Side-chain swaps in an antibody Fv directed at a bacterial Rieske protein

The target is a bacterial Rieske 2Fe-2S domain-containing protein: MKASSDYSPGTSRPAGEYPVGQASDFSERQARVFVINGIEIGVYRRGSRFYAYRNTCPHQGGPVCEGMVLGKVEPNVEGDRTITGERFSEDLLHIVCPWHGYEYDLTTGRCVTDSRMRLRTHDVVQRGEELYVRA

The starting Fv, numbered sequentially along each chain, is: VH: EVQLQESGPGLVKPSETLSLTCTVSGDSVTNSHWNWIRQPPGRALEWMGYISLGGRTYYSLSLRSRITISRDTSKNQYSLRLSSVTAADTAMYYCALIDQSSYALAYWGQGTTVTVSS VL: DIVLTQSPSSLSASVGDRVTITCRASESIKKMRYSFLHWFQQKPGKAPKLLIYLASILQSGVPSRFSGSGSGTDFTLTISSLQPEDFATYYCQQYTFPSSTFGQGTKLEIK

Here is the predicted structure of the unmutated complex.
């Protein structure tokens, strides 16, 4: 998918880079999915960094970028040391495939429970506010 | 904050097609799974189906032969079509979205009543 | 489809009571380390409100007297000290590939 913008003479975009919008279009913990050369690619924001993965779970092909993004599960400990449930940590985020629940590190794409599996990674290039995905 | 509003005719004749639209306002319309849930009067909630952020559709087994869910991302809307309706399809219809951080239906419309009657 | 069976179907209780509602799935809804089981509160004429997600995690803005537990097939919603605003119908929901289902509901009434 290619987005058109206002005319900008002298501006060039290297071959194989596809616009995916501006940095401000992306929320934490949520993917935006794009179709690039017939391939679905999910783009994630984590702070000032961006990560892109093919929307295909290596387990059995599920749409991994449509799954949830979770932090580490921790007990919710009150000031009196009682536990009133659980909460998610902000420290380590996982992408969780919606088909079978396999988890992938958001920043590396590596499966957390099976080192043989990883998401197909694509580079994200940022020029000012504009974001591009190499595919 | 995400807000959802169902709209469509409140009365549909038997054998015709029920058609509803959900308008989403606020953020992130393409960042969710877009659900329809219904509730017949005095009865339990019934999940009908959803369209995913990637455009994939999943329907309950009991409805899959009659249901179509679609979206129009340019209008921030998604819709429900249910064909060949009967009185059993009389219900309150809700649109609802999951939160990708919890995978749970955190955002619901106020609902709209549809009556199937001649 | 996975059937969710809630117990009891209805319950009468007084303000201050501890209330326990169960939800049993016809097959395991655990995917890896998560059980995709959610709890909702619904008052008459209103849309459902999410209380607990992933079996045990309290939704933001929900009072801490609500808690959830369980994994796999057997799940429990607990209200530790019932308040007047807690009289409602409660639903469990599973949301696993490729579909979702709701339990039949538990109506909690004033005794």
């Amino acid at each position: 998918m290619k987005a058109s913008s206002d005319y900008s003479p002298g501006t060039s975009r290297p071959a194989g880079e596809y616009p995916v919008g501006q940095a401000s279009d992306f929320s934490e913990r949520q993917a935006r999915v794009f179709v690039i050369n017939g391939i679905e690619i999910g783009v994630y924001r984590r702070g000032s960094r961006f990560y892109a993965y093919r929307n295909t779970c290596p387990h059995q092909g599920g749409p991994v970028c449509e799954g949830m993004v979770l932090g580490k599960v921790e007990p919710n400990v009150e000031g009196d040391r009682t536990i009133t449930g659980e909460r998610f940590s902000e420290d380590l985020l996982h992408i969780v495939c919606p088909w079978h629940g396999y988890e992938y590190d958001l920043t590396t794409g590596r499966c957390v429970t099976d080192s043989r599996m990883r998401l197909r990674t694509h580079d994200v290039v940022q020029r000012g506010e504009e974001l591009y995905v190499r595919a | 904050e995400v807000q959802l509003q169902e709209s469509g005719p409140g009365l549909v004749k038997p054998s015709e097609t029920l058609s509803l639209t959900c308008t989403v306002s606020g953020d992130s319309v393409t960042n969710s799974h877009w659900n329809w849930i219904r509730q017949p009067p005095g009865r339990a909630l019934e999940w009908m189906g959803y369209i995913s952020l990637g455009g994939r559709t999943y329907y309950s087994l009991s409805l899959r032969s009659r249901i179509t869910i679609s979206r129009d991302t340019s209008k921030n809307q998604y819709s429900l079509r249910l064909s060949s309706v009967t009185a059993a399809d009389t219900a309150m219809y809700y649109c609802a979205l999951i939160d990708q951080s919890s995978y749970a239906l955190a955002y619901w419309g106020q609902g709209t009543t549809v009556t199937v009657s001649s | 489809d996975i059937v969710l069976t809630q117990s009891p179907s209805s319950l009468s209780a007084s303000v201050g009571d501890r209330v326990t509602i169960t939800c049993r799935a016809s097959e395991s809804i655990k995917k890896m380390r998560y059980s995709f089981l959610h709890w909702f509160q619904q008052k008459p004429g209103k849309a459902p409100k999410l209380l607990i997600y992933l079996a045990s995690i309290l939704q933001s803005g929900v009072p801490s007297r609500f808690s959830g537990s369980g994994s796999g097939t057997d799940f429990t919603l607990t209200i530790s000290s019932l308040q007047p605003e807690d009289f409602a119908t409660y639903y469990c929901q599973q949301y696993t590939f490729p579909s979702s289902t709701f339990g039949q509901g538990t109506k909690l009434e004033i005794k």

Every structure and binding outcome described here is computed rather than measured.

The first design carries light-chain S56A, removing a CDR-L2 hydroxyl that hydrogen-bonds to target Glu86. It is predicted to perform like the starting Fv, which remains the working design. Ala56 makes no lasting contact, so the bond appears dispensable.

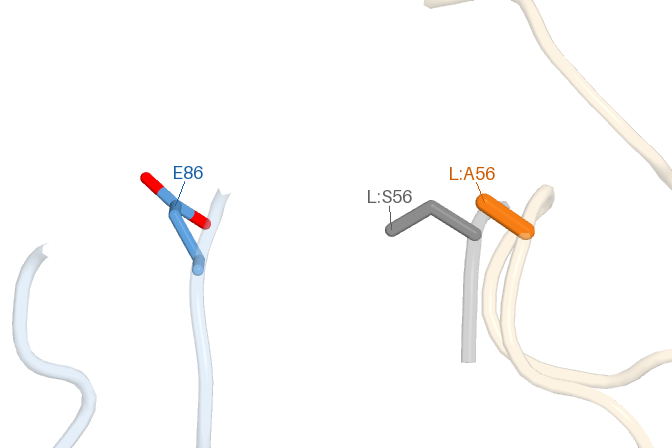
Light-chain S56A beside target Glu86, with the old side chain gray, the new one orange and target residues blue. Throughout, dashed lines are the polar contacts of just the one model drawn; the text follows the consensus of the predictions, so the two can differ.

The next design combines heavy-chain S101E + light-chain F97L. Ser101 in CDR-H3 grazes target Arg29, Val69 and Leu70, while Phe97 in CDR-L3 rests against target Trp99. Following these swaps, predicted binding is reduced. Glu101 forms a salt bridge with Arg29, and Leu97 meets target Pro98 and Trp99. Desolvating the carboxylate may cost more than the bridge returns, although either swap could be responsible.

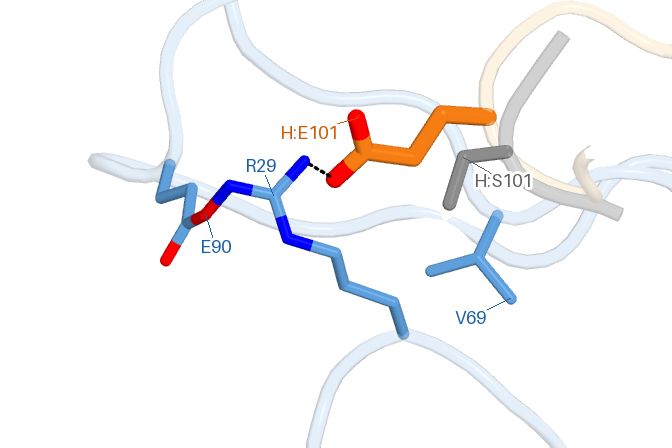
Heavy-chain S101E with target Arg29, Val69 and Glu90.

Light-chain F36H alters a CDR-L1 ring lying against target Met68. The predicted outcome for target engagement is no change. His36 keeps that contact, suggesting that a more polar ring serves equally well.

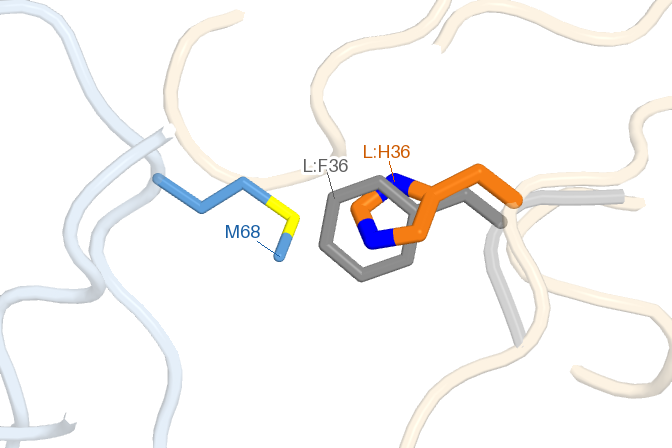
Light-chain F36H with target Met68.

Heavy-chain S32Y enlarges a CDR-H1 residue that has no consistent target contact. The swap is likely an improvement in predicted binding and enters the working design. Tyr32 only brushes target Gln30, which hardly explains the gain; the larger side chain may help support the loop.

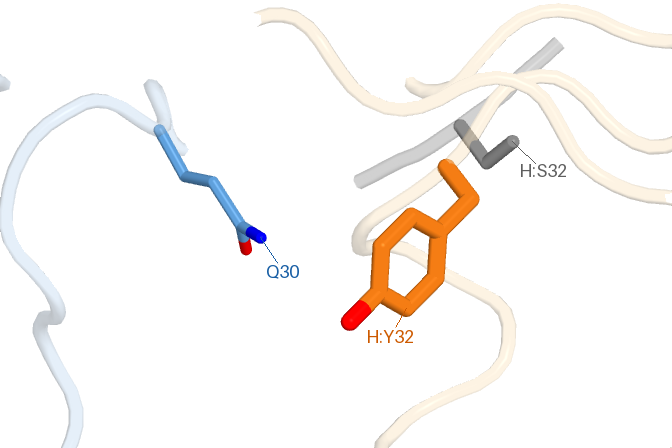
Heavy-chain S32Y with target Gln30.

Light-chain F97L, now alone, replaces the ring that meets target Trp99. The binder is predicted to match the working design. Leu97 lies against target Pro98 instead, apparently trading one hydrophobic contact for another. This implicates heavy-chain S101E in the earlier loss, though the background now differs.

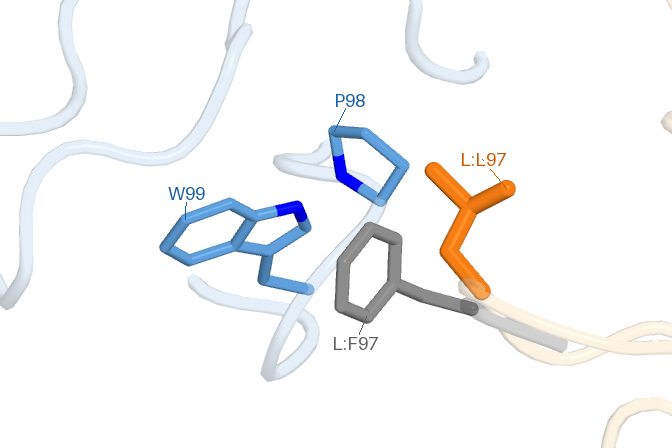
Light-chain F97L with target Pro98 and Trp99.

Heavy-chain Y103N shrinks a CDR-H3 residue covering target Gly67 and Met68. After the swap, modelled binding is essentially unaltered. Asn103 retains only the Met68 contact, so the full ring seems unnecessary.

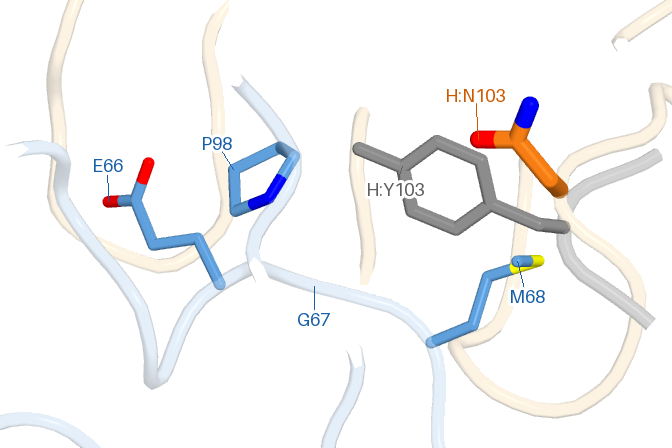
Heavy-chain Y103N with target Glu66, Gly67, Met68 and Pro98.

Heavy-chain S52G removes a CDR-H2 hydrogen bond to target Glu66. The computed result is no appreciable change in engagement. Gly52 makes no stable contact, and heavy-chain Gly54 also loses its backbone bond to Glu66. New packing by heavy-chain Tyr32 and light-chain Phe97 may compensate.

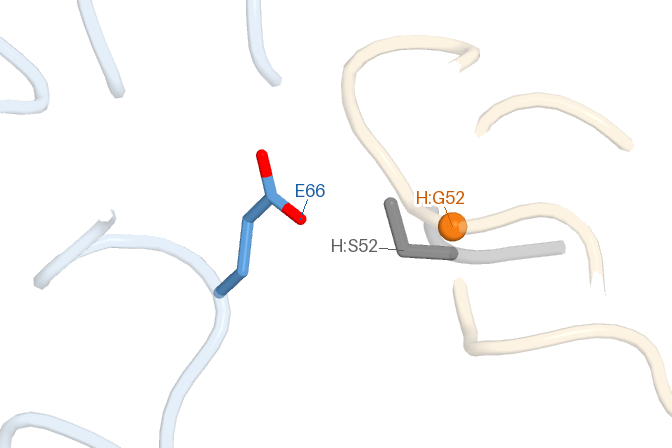
Heavy-chain S52G with target Glu66.

In heavy-chain Y32R + light-chain I57L, the outgoing tyrosine skims target Gln30, and the CDR-L2 isoleucine contacts target Glu86 and Phe88. The pair is likely a wash for predicted binding. Arg32 hydrogen-bonds to Gln30, while Leu57 keeps only the Phe88 contact. Unless the effects cancel, heavy-chain position 32 may need size more than aromaticity.

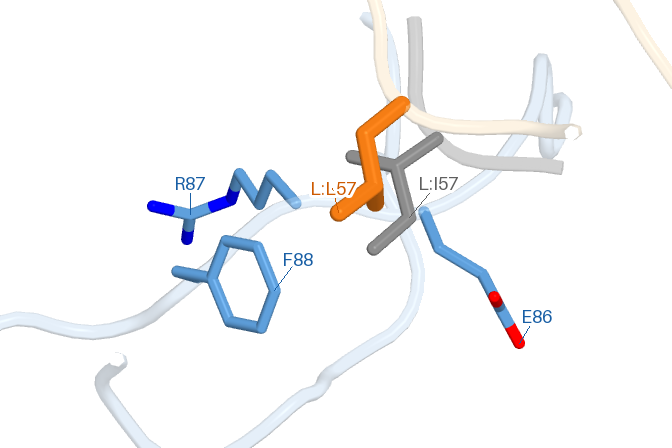
Light-chain I57L with target Glu86, Arg87 and Phe88.

Light-chain Y53P + L58Y changes a framework tyrosine lying against target Phe88 and a CDR-L2 leucine just reaching target Thr84 and Glu86. The binder is expected to perform like the working design. Pro53 loses contact, whereas Tyr58 meets target Asn76 and forms a backbone-to-backbone hydrogen bond with Glu86, possibly balancing the loss.

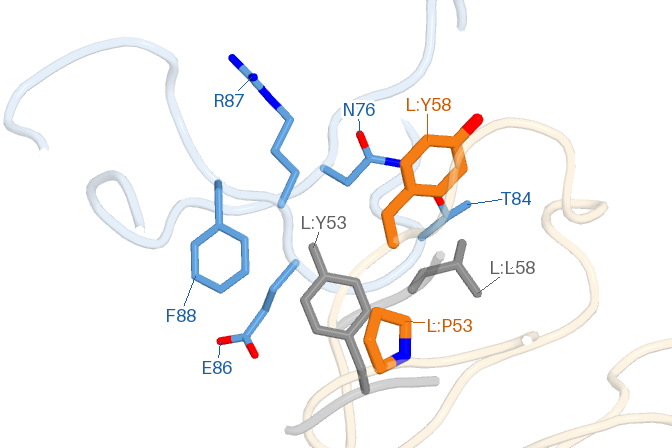
Light-chain Y53P + L58Y with target Asn76, Thr84, Glu86, Arg87 and Phe88.

Heavy-chain T30R + light-chain Y34F involves both first CDR loops. Thr30 has no persistent contact; Tyr34 sits against target Met68, Leu70, Val96 and Glu103, and hydrogen-bonds to the last. With these swaps, predicted binding is enhanced, and both join the working design. Arg30 lies along target Arg32 and Phe34 and hydrogen-bonds to the backbone of target Val33, while heavy-chain Asn31 gains a bond to target Arg32. Light-chain Phe34 preserves the tyrosine's packing without its hydrogen bond. The added contacts may outweigh repulsion between the arginines, and phenylalanine may suit its largely nonpolar patch, but neither swap can be credited alone.

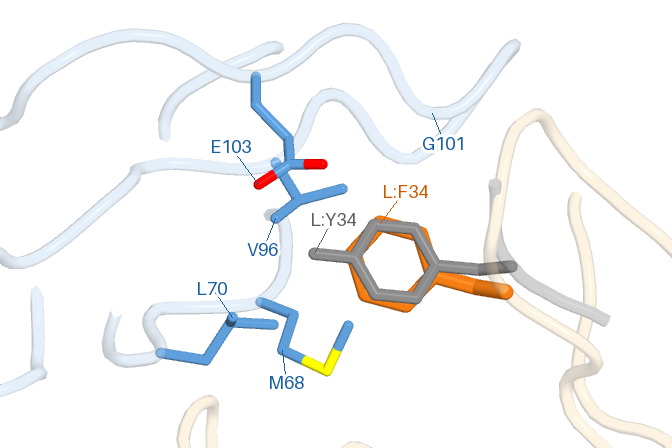
Light-chain Y34F with target Met68, Leu70, Val96, Gly101 and Glu103.

Light-chain M32R puts a charge on a CDR-L1 residue that contacts target Gly101 and Tyr102. The predicted outcome is unchanged engagement. Arg32 keeps both contacts, reaches target His100 and hydrogen-bonds to Tyr102, perhaps only repaying the cost of shedding water.

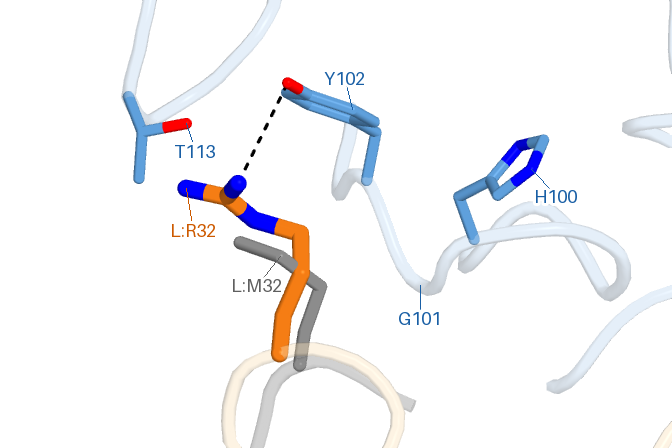
Light-chain M32R with target His100, Gly101, Tyr102 and Thr113.

Heavy-chain S52T adds a methyl group to the serine bonded to target Glu66. The swap is likely neutral for modelled binding. Thr52 keeps the bond and adds packing against Glu66. Since glycine is also tolerated, this position seems permissive toward small residues.

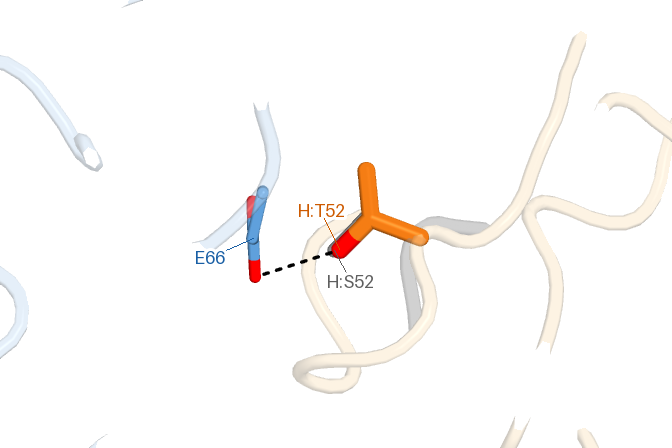
Heavy-chain S52T with target Glu66.

Heavy-chain Y58R replaces a CDR-H2 ring in marginal contact with target Pro63. The binder is predicted to perform on a par with the working design. Arg58 finds no regular partner, consistent with a peripheral position.

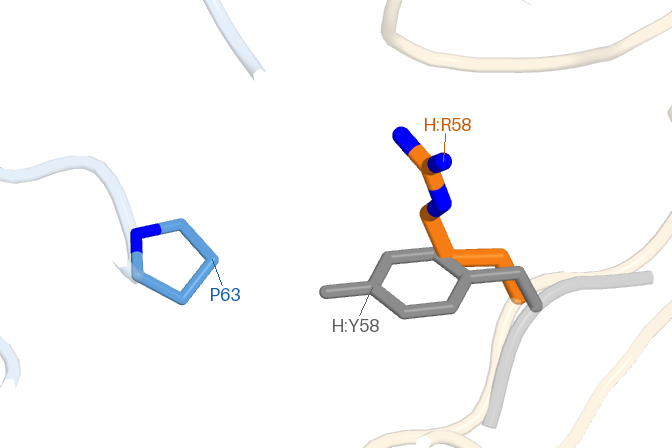
Heavy-chain Y58R with target Pro63.

The next design is heavy-chain H33N + light-chain K31L. His33 in CDR-H1 rests against target Glu66 and hydrogen-bonds to its backbone; Lys31 in CDR-L1 contacts target His100. Following these swaps, computed binding is reduced. Asn33 keeps the bond but loses the packing, and Leu31 only grazes target Trp99, His100 and Gly101. Looser contact at either site could explain the decline.

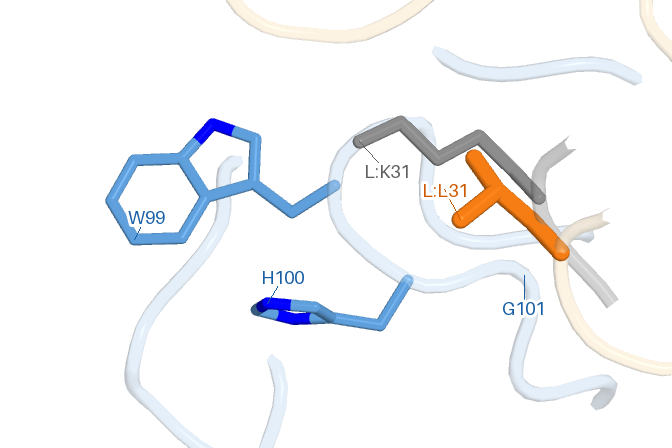
Light-chain K31L with target Trp99, His100 and Gly101.

Light-chain P98K changes a CDR-L3 proline that has no sustained target contact. The predicted outcome is improved engagement, and the working design takes up the swap. Lys98 lies against target Trp99. Light-chain Lys31 now also meets Trp99 and hydrogen-bonds to the backbone of target Pro98, while light-chain Phe97 reaches target Pro63. Lysine's long aliphatic stem and charged tip can both suit an indole ring, and removing proline may let the loops settle closer.

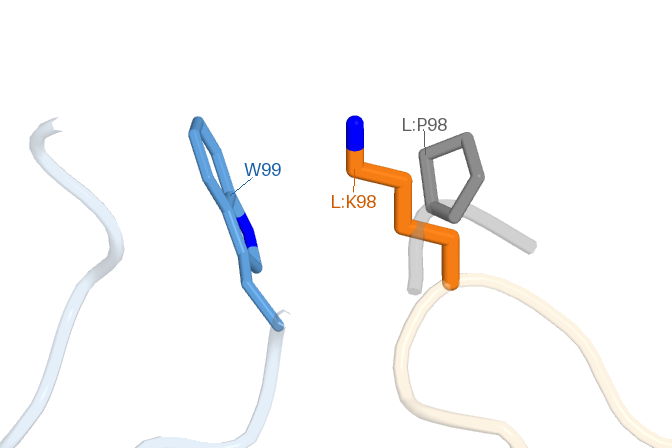
Light-chain P98K with target Trp99.

Heavy-chain R56K alters the CDR-H2 residue that forms salt bridges with target Glu40 and Glu66. The swap is likely a wash in predicted binding. Lys56 keeps both bridges, suggesting that either cation serves.

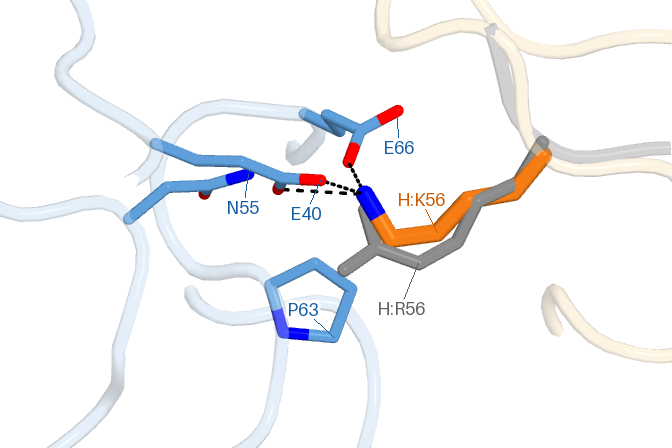
Heavy-chain R56K with target Glu40, Asn55, Pro63 and Glu66.

Light-chain L54Y enlarges a CDR-L2 residue in contact with target Met68 and Phe88. The binder is predicted to underperform the working design. Tyr54 touches the same residues, but light-chain Lys31 loses its contacts with target Pro98 and Trp99, and light-chain Phe97 leaves target Pro63. The bulkier ring may shift how the light chain sits.

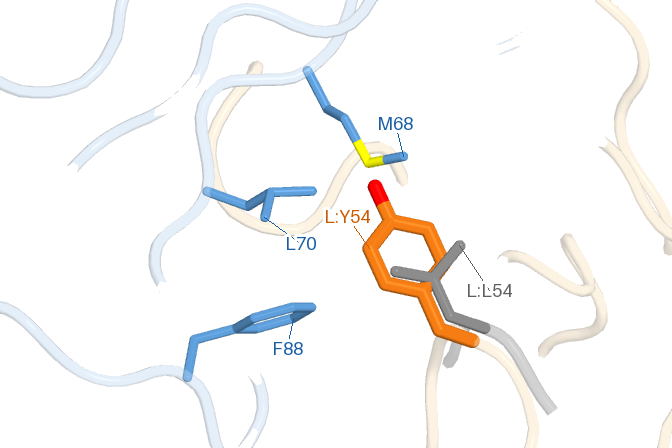
Light-chain L54Y with target Met68, Leu70 and Phe88.

The best design overall carries heavy-chain T30R + S32Y and light-chain Y34F + P98K. Its modelled interface is confident, and it is predicted to bind far better than the starting Fv. Its sequence is: VH: EVQLQESGPGLVKPSETLSLTCTVSGDSVRNYHWNWIRQPPGRALEWMGYISLGGRTYYSLSLRSRITISRDTSKNQYSLRLSSVTAADTAMYYCALIDQSSYALAYWGQGTTVTVSS VL: DIVLTQSPSSLSASVGDRVTITCRASESIKKMRFSFLHWFQQKPGKAPKLLIYLASILQSGVPSRFSGSGSGTDFTLTISSLQPEDFATYYCQQYTFKSSTFGQGTKLEIK

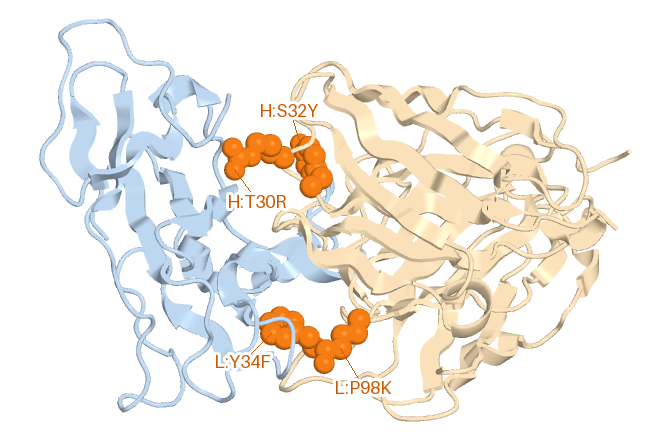
The final complex, with the target pale blue, the binder pale orange and side chains that differ from the start as orange spheres.

The predictions favor hydrophobic coverage of target Met68, Leu70, Val96 and Phe88, with phenylalanine at light-chain 34 and leucine rather than tyrosine at light-chain 54. They also favor surrounding target Trp99 with light-chain Lys31, Lys98 and a hydrophobic residue at 97. In CDR-H1, the preferred design has arginine at heavy-chain 30, reaching target residues 32 to 34, and a large side chain at heavy-chain 32.

On the polar side, target Glu66 is held by heavy-chain His33 and by a cation at heavy-chain 56 that also pairs with target Glu40. Heavy-chain Gln100 bonds to the target backbone, and light-chain Arg33 pairs with target Glu103, though neither is varied here. The predictions argue against extra bulk at light-chain 54, the combination heavy-chain H33N + light-chain K31L and, more tentatively, glutamate at heavy-chain 101. They give little reason to pursue an extra hydrogen bond or salt bridge for its own sake.